Target, a halobacterial output domain-containing protein from Natronoarchaeum: MSDGSDDRDTGRRFTFDPDEQPSTVVTEAVAEVRDLEQDELPPLYDAIDGDRLDDVVRSDDPLPAGEPVRVRFRYAGCEITVTSHGAITVSEVDSDDDR

Starting nanobody, numbered sequentially like the target: QVQLVESGGGLVQAGGSLRLSCAASGNSLSILEAGWYRQTPGSQRELVATIIFLGPNYAGNTNYVDSVKGRFTISGDNAKNTVYLQMSSLKPEDTAVYYCNLFLKNLDTGTKAYYWGQGTQVTVSS

Structure prediction before any mutation:
Amino acid sequence: MSDGSDDRDTGRRFTFDPDEQPSTVVTEAVAEVRDLEQDELPPLYDAIDGDRLDDVVRSDDPLPAGEPVRVRFRYAGCEITVTSHGAITVSEVDSDDDR
Amino acid sequence: QVQLVESGGGLVQAGGSLRLSCAASGNSLSILEAGWYRQTPGSQRELVATIIFLGPNYAGNTNYVDSVKGRFTISGDNAKNTVYLQMSSLKPEDTAVYYCNLFLKNLDTGTKAYYWGQGTQVTVSS
């Protein structure tokens, strides 16, 4: 499943089902992308409140101007995007971007 | 019963400023997401700005329609269950009825729903 070594800038795509919590899938996805165990990751709450993420991402009400990016944040060396339609993108952040 | 009260609209000259407020009345409420929309007669309601509240230490995800970027700022005060739209450098094109839309969680029941305000008129004269 984890194959984050192919392209450093290419995001890995994950999904969550209606009965899954986005916060749980985020930590699983980041562990997969980073090739780490979940207990090796920092707590999600250092970056965002996972309960609030789970509450807000389940919204189905479409915006009149289309489908904006719902939530974007950094966590455990990754850039994460979560949308209200069950999509999660995880990209490793280049920690050596100055070099 | 949840009610949303918008305020702060009115008549202002071009180049002026207004601050809109939208307060949710009710016990045990938390704002998860908020938005301001505007509408002119004969048109569909247009998104103006949104904000998502992801915790006390997280700067909310904000989004703005291009025509208001740099001029309008959406913000919130979760302690007062209130969201704001600070409007600066107003133009006649900003004239519209402004509506707030709140995604609220009832902390006692866990129920989440969207609520719309009744609208407040903003009129910008040249």

All structures and binding effects here are computed predictions, not measurements.

## Variant 1

The binder's CDR1 residue L32 touches target D55 and V56; its CDR2 residue L54 touches target I48 and V71 and hydrogen-bonds with D49, backbone to backbone. Should L32N with L54F be prioritized?

Result: No, predicted binding falls sharply. No reliable pose emerges; added polarity or bulk may disrupt nonpolar packing.

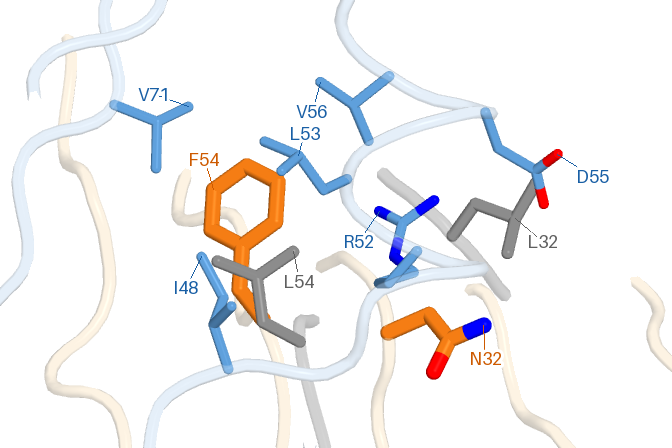
L32N and L54F near target D55, V56 and I48, with old side chains gray, new ones orange and target residues blue. Throughout, dashed lines are the polar contacts of just the one model drawn; the description keeps to bonds found in a majority of the models.

## Variant 2

In CDR2, I52 contacts target V56 and V71, beside L54. Are I52Y and L54M expected to hurt binding?

Result: Yes, predicted binding suffers, and the docking becomes uncertain. These valines may favor compact aliphatic partners.

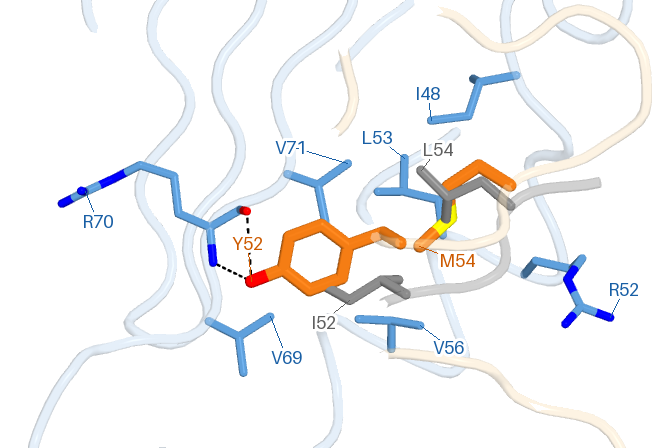
I52Y and L54M near target I48, V56 and V71.

## Variant 3

The binder's F53 makes a backbone hydrogen bond to target R52, and L32 meets D55 and V56. Does L32I with F53N weaken or strengthen predicted binding?

Result: It weakens it. With no dependable pose, the cause is unclear.

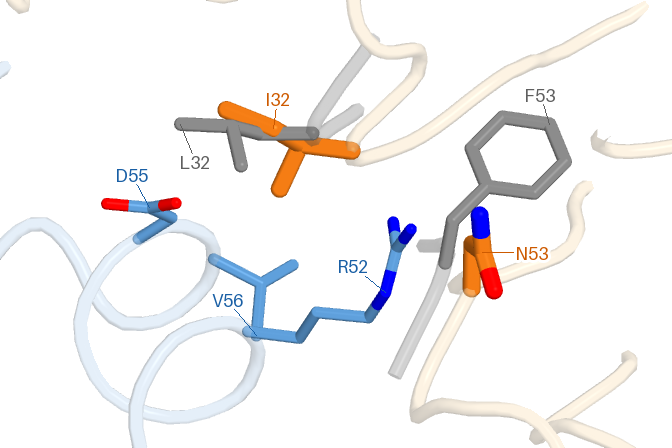
L32I and F53N near target R52, D55 and V56.

## Variant 4

In CDR3, F103 touches target S59 and K105 forms a salt bridge with D55. In CDR2, L54 meets I48 and V71. What do L54Y, F103Y and K105P do to predicted affinity?

Result: They lower it greatly, leaving no convincing pose. Proline cannot make the salt bridge, though either tyrosine could also contribute.

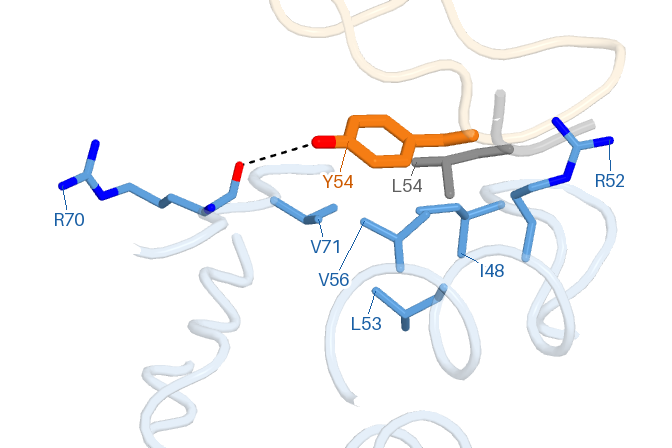
L54Y near target I48 and V71.

## Variant 5

The binder's G55 grazes target D49 and R52, while L32 rests against D55 and V56. Do L32T and G55P make a better predicted binder?

Result: No, a much worse one, with no settled placement. Proline may strain CDR2, and threonine offers less nonpolar surface.

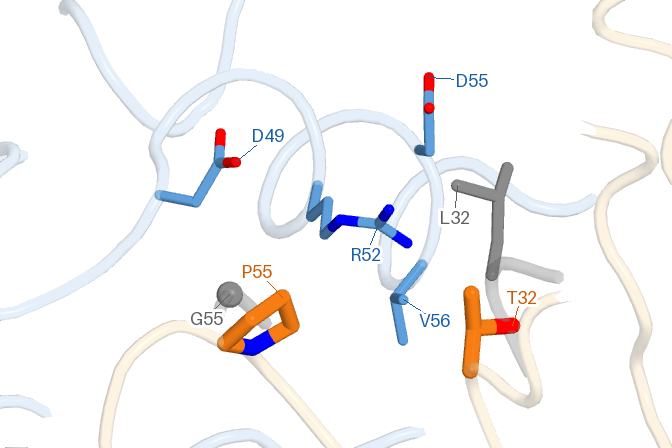
L32T and G55P near target D49, R52, D55 and V56.

## Variant 6

Would L32I alone, beside target D55 and V56, leave predicted binding unaffected?

Result: No, it drops. Isoleucine keeps both contacts, so the loss may reflect a poorer fit for branching near the backbone.

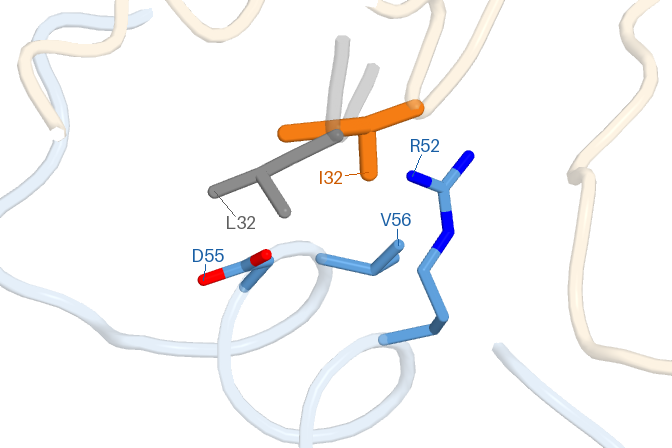
L32I near target D55 and V56.

## Variant 7

In CDR2, Y58 lies against target I48 and F73 and hydrogen-bonds to the R72 backbone. Should Y58D be prioritized?

Result: There is no particular reason to; predicted binding barely changes, and the template stays. Aspartate makes no lasting contact, suggesting that the tyrosine's contacts are dispensable.

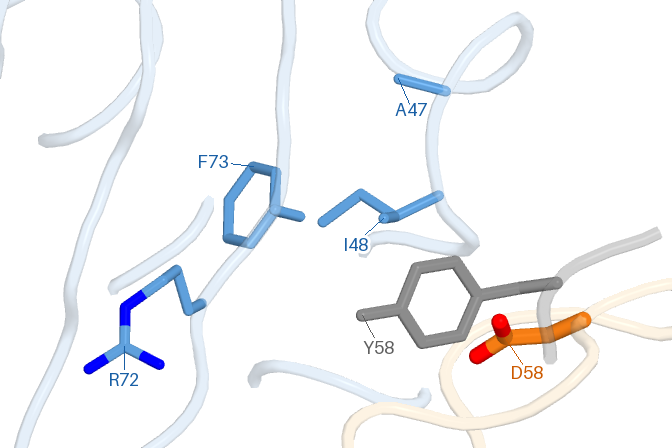
Y58D near target I48, R72 and F73.

## Variant 8

N101, in CDR3, has no persistent target contact. Is N101A expected to hurt binding?

Result: No, it helps predicted binding, and this becomes the template. Alanine brushes target L63; binder L32 gains contact with R52, while K105 loses its packing against D55. A small nonpolar residue may suit L63's surroundings better than an amide.

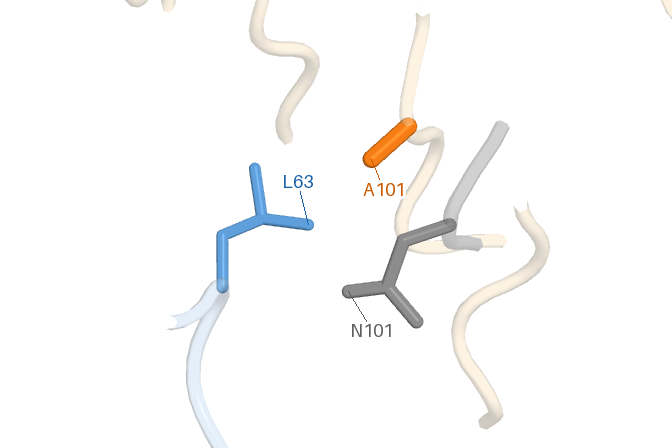
N101A near target L63.

## Variant 9

The binder's L32 now touches target R52 and D55, and F53 keeps its backbone bond to R52. Does L32W with F53P weaken or strengthen predicted binding?

Result: It weakens it severely, and the pose is unresolved. Tryptophan may crowd the target helix, or proline may distort CDR2.

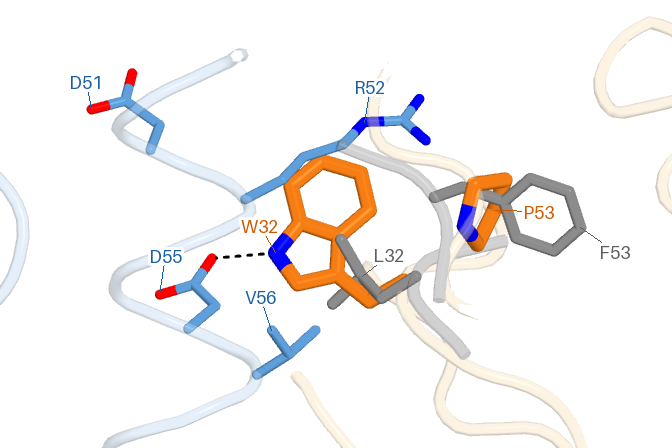
L32W and F53P near target R52 and D55.

## Variant 10

In CDR1, S30 hydrogen-bonds to target R52; in CDR2, L54 meets I48 and V71. What do S30A and L54Q do to predicted affinity?

Result: They lower it sharply, with no trustworthy pose. Losing the hydroxyl or placing an amide against nonpolar residues could each be responsible.

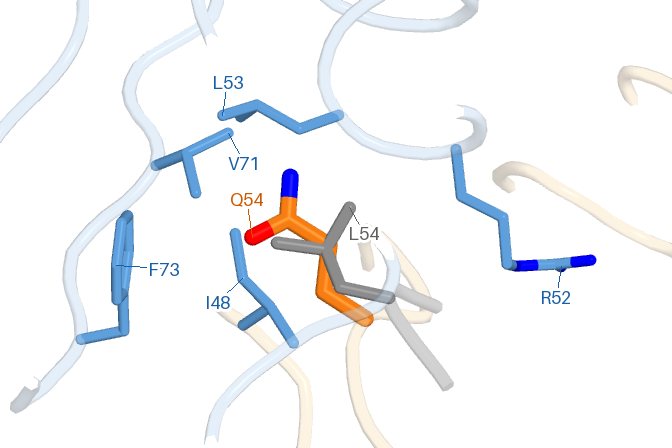
L54Q, overlaid on the template's pose, near target I48 and V71.

## Variant 11

E33 in CDR1 and Y114 in CDR3 both touch target L63. Do E33M and Y114H make a better predicted binder?

Result: Yes, a far better one, and the new template. M33 reaches target V56, P62, L63 and V69, and H114 meets P64. Binder N57 gains a hydrogen bond to the target's Y45 backbone, and K105 regains its D55 packing. Replacing a charge in this hydrophobic patch plausibly helps, though neither substitution is tested alone.

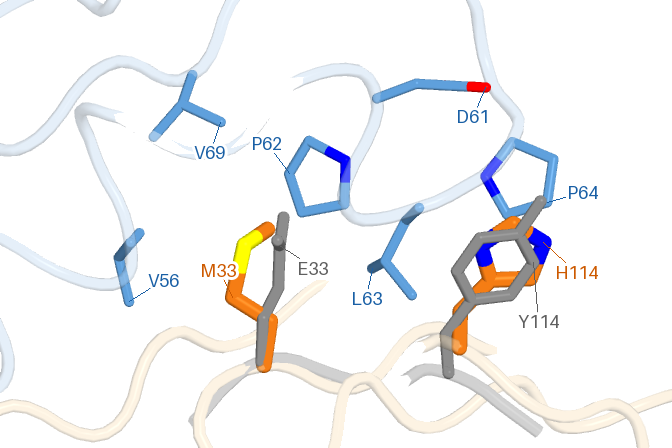
E33M and Y114H near target V56, P62, L63, P64 and V69.

## Variant 12

A34 in CDR1 and L102 in CDR3 skim target L63, while A113 has no stable contact. Would A34G, L102F and A113G leave predicted binding unaffected?

Result: No, it drops. Their own contacts are unchanged, but binder M33 loses V69, H114 loses P64 and N57 loses its bond, while L47 gains target A65. The effect seems indirect.

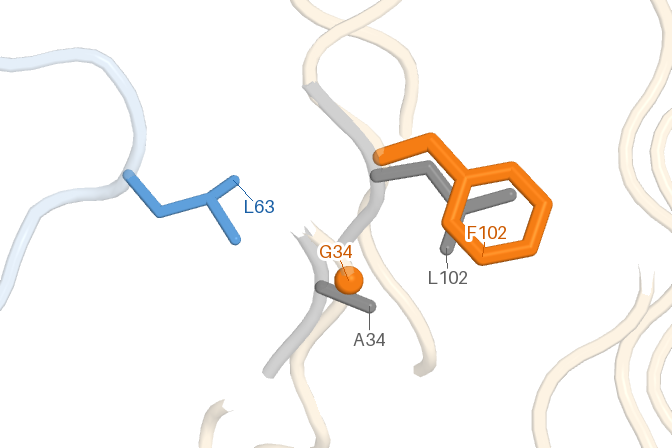
A34G and L102F near target L63.

## Variant 13

The binder's Y58 contacts target I48, R72 and F73; L102 grazes L63; and F103 touches S59 and P62. Should Y58R, L102M and F103M be prioritized?

Result: No, predicted binding falls. R58 keeps I48 and bonds to the target's A47 backbone, M102 still grazes L63, and M103 trades P62 for V56. Binder M33 also loses P62, and H114 exchanges P64 for bonds to D61. Poorer coverage of the target's prolines may matter.

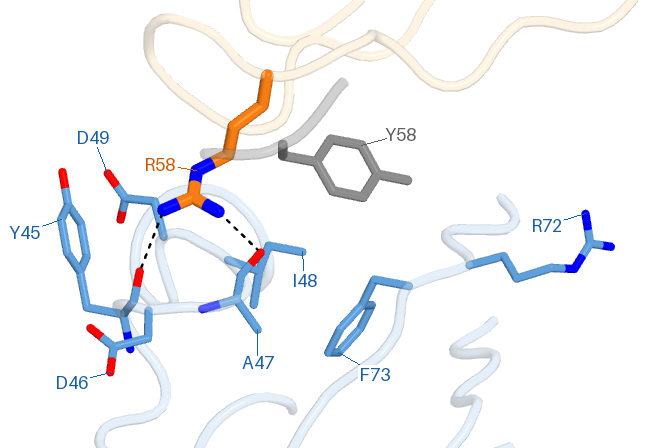
Y58R near target A47, I48, R72 and F73.

## Variant 14

In CDR3, D108 makes no consistent contact and H114 touches target P64. Are D108P and H114R expected to hurt binding?

Result: No, the prediction is essentially neutral, and the template stays. P108 remains uninvolved. R114 forms a salt bridge and a hydrogen bond with target D61 and touches L63 and P64. Desolvating those charges, or introducing proline, may offset any benefit.

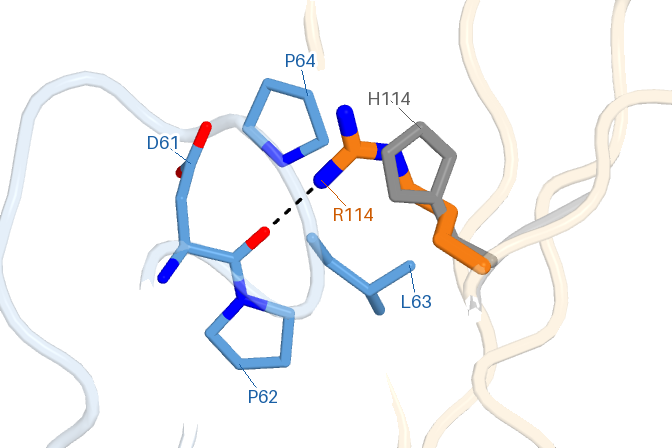
H114R near target D61, L63 and P64.

## Variant 15

The binder's A34 lightly contacts target L63. Does A34P weaken or strengthen predicted binding?

Result: It weakens it greatly. P34 loses that contact, binder M33 loses P62, and framework Y37 loses its hydrogen bond to the P64 backbone. Proline probably distorts the strand supporting these residues.

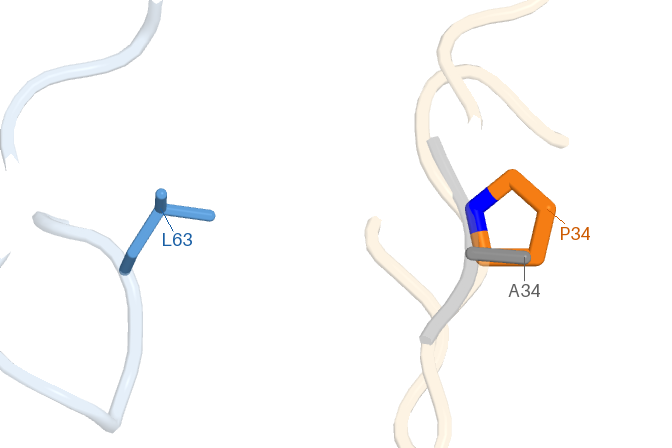
A34P near target L63.

## Variant 16

In this template, L32 touches target R52 and D55. What does L32I do to predicted affinity here?

Result: It lowers it again. I32 trades R52 for V56, binder M33 loses V69, and N57 and Y58 lose hydrogen bonds to the target backbone. Leucine's shape appears to fit better.

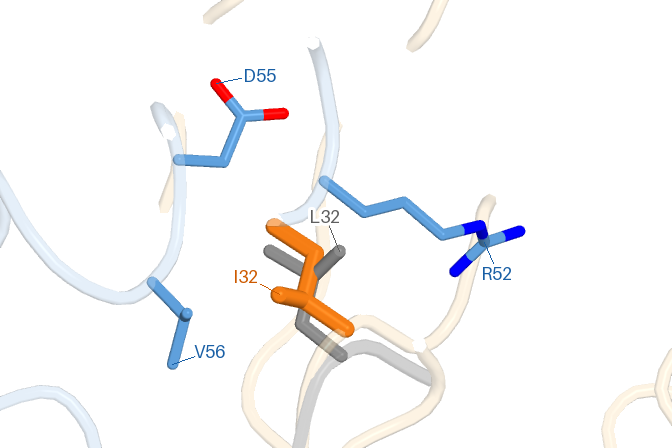
L32I near target R52, D55 and V56.

## Variant 17

In CDR1, I31 makes a backbone hydrogen bond to target R52 and A34 skims L63; in CDR3, H114 touches P64. Do I31L, A34G and H114R make a better predicted binder?

Result: Yes, and it becomes the template. L31 and G34 keep the old contacts, while R114 bonds to the target's D61 and P62 backbone and lies against L63 and P64. Binder L47 and N61 gain packing, though M33 loses V69 and N57 its bond. Arginine may help anchor the target loop, but it brought no gain alongside D108P, so credit stays with the combination.

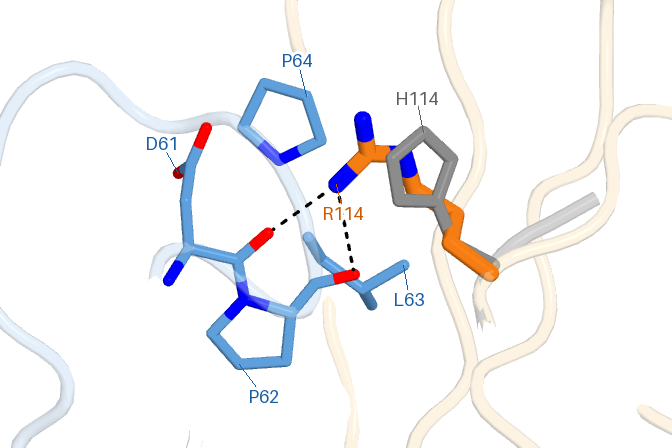
H114R near target D61, P62, L63 and P64.

## Variant 18

The binder's M33 contacts target V56, P62 and L63. Would M33L leave predicted binding unaffected?

Result: No, it drops. Leucine keeps those partners, although binder N61 loses its packing against R72. Flexible, unbranched methionine may fill the patch better.

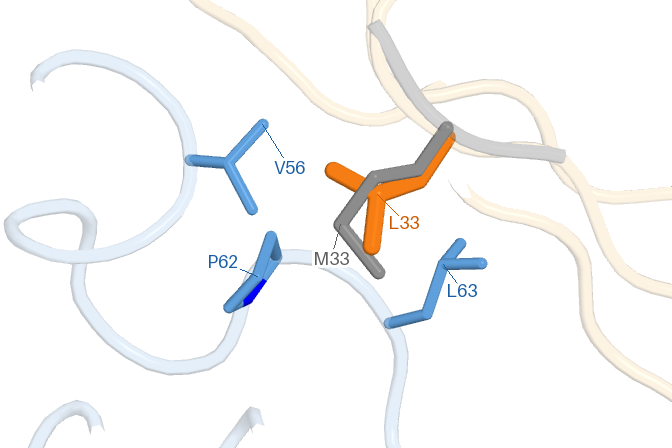
M33L near target V56, P62 and L63.

## What the predictions favor

Variant 17 is the best design, predicted to bind far better than the start. It carries I31L, E33M, A34G, N101A and Y114R.

Final sequence: QVQLVESGGGLVQAGGSLRLSCAASGNSLSLLMGGWYRQTPGSQRELVATIIFLGPNYAGNTNYVDSVKGRFTISGDNAKNTVYLQMSSLKPEDTAVYYCALFLKNLDTGTKARYWGQGTQVTVSS

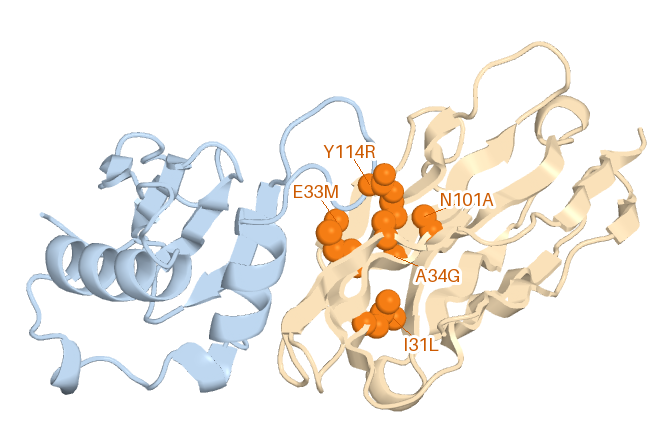
The final complex, target pale blue and binder pale orange, with side chains that differ from the start as orange spheres.

The predictions favor nonpolar coverage of target V56, P62 and L63, with methionine at binder position 33 and alanine nearby at 101. Binder Y37, R114 and W116 surround target P64, with R114 also bonding to that loop's backbone.

Along the target helix, the favored design keeps leucine at 32, hydrogen bonds to R52 from binder S30, L31 and F53, and salt bridges to D55 from K105 and K112. Aliphatic I52 and L54 cover target V56, I48 and V71. Every variant replacing L54 fares worse, though each has other substitutions too. Binder N61 bonds to the target's R72 backbone, while Y58 appears replaceable.

Avoid isoleucine at binder position 32, leucine at 33 and proline at 34, each unfavorable on its own. Prolines at 53, 55 and 105 are also suspect, but appear only in combinations.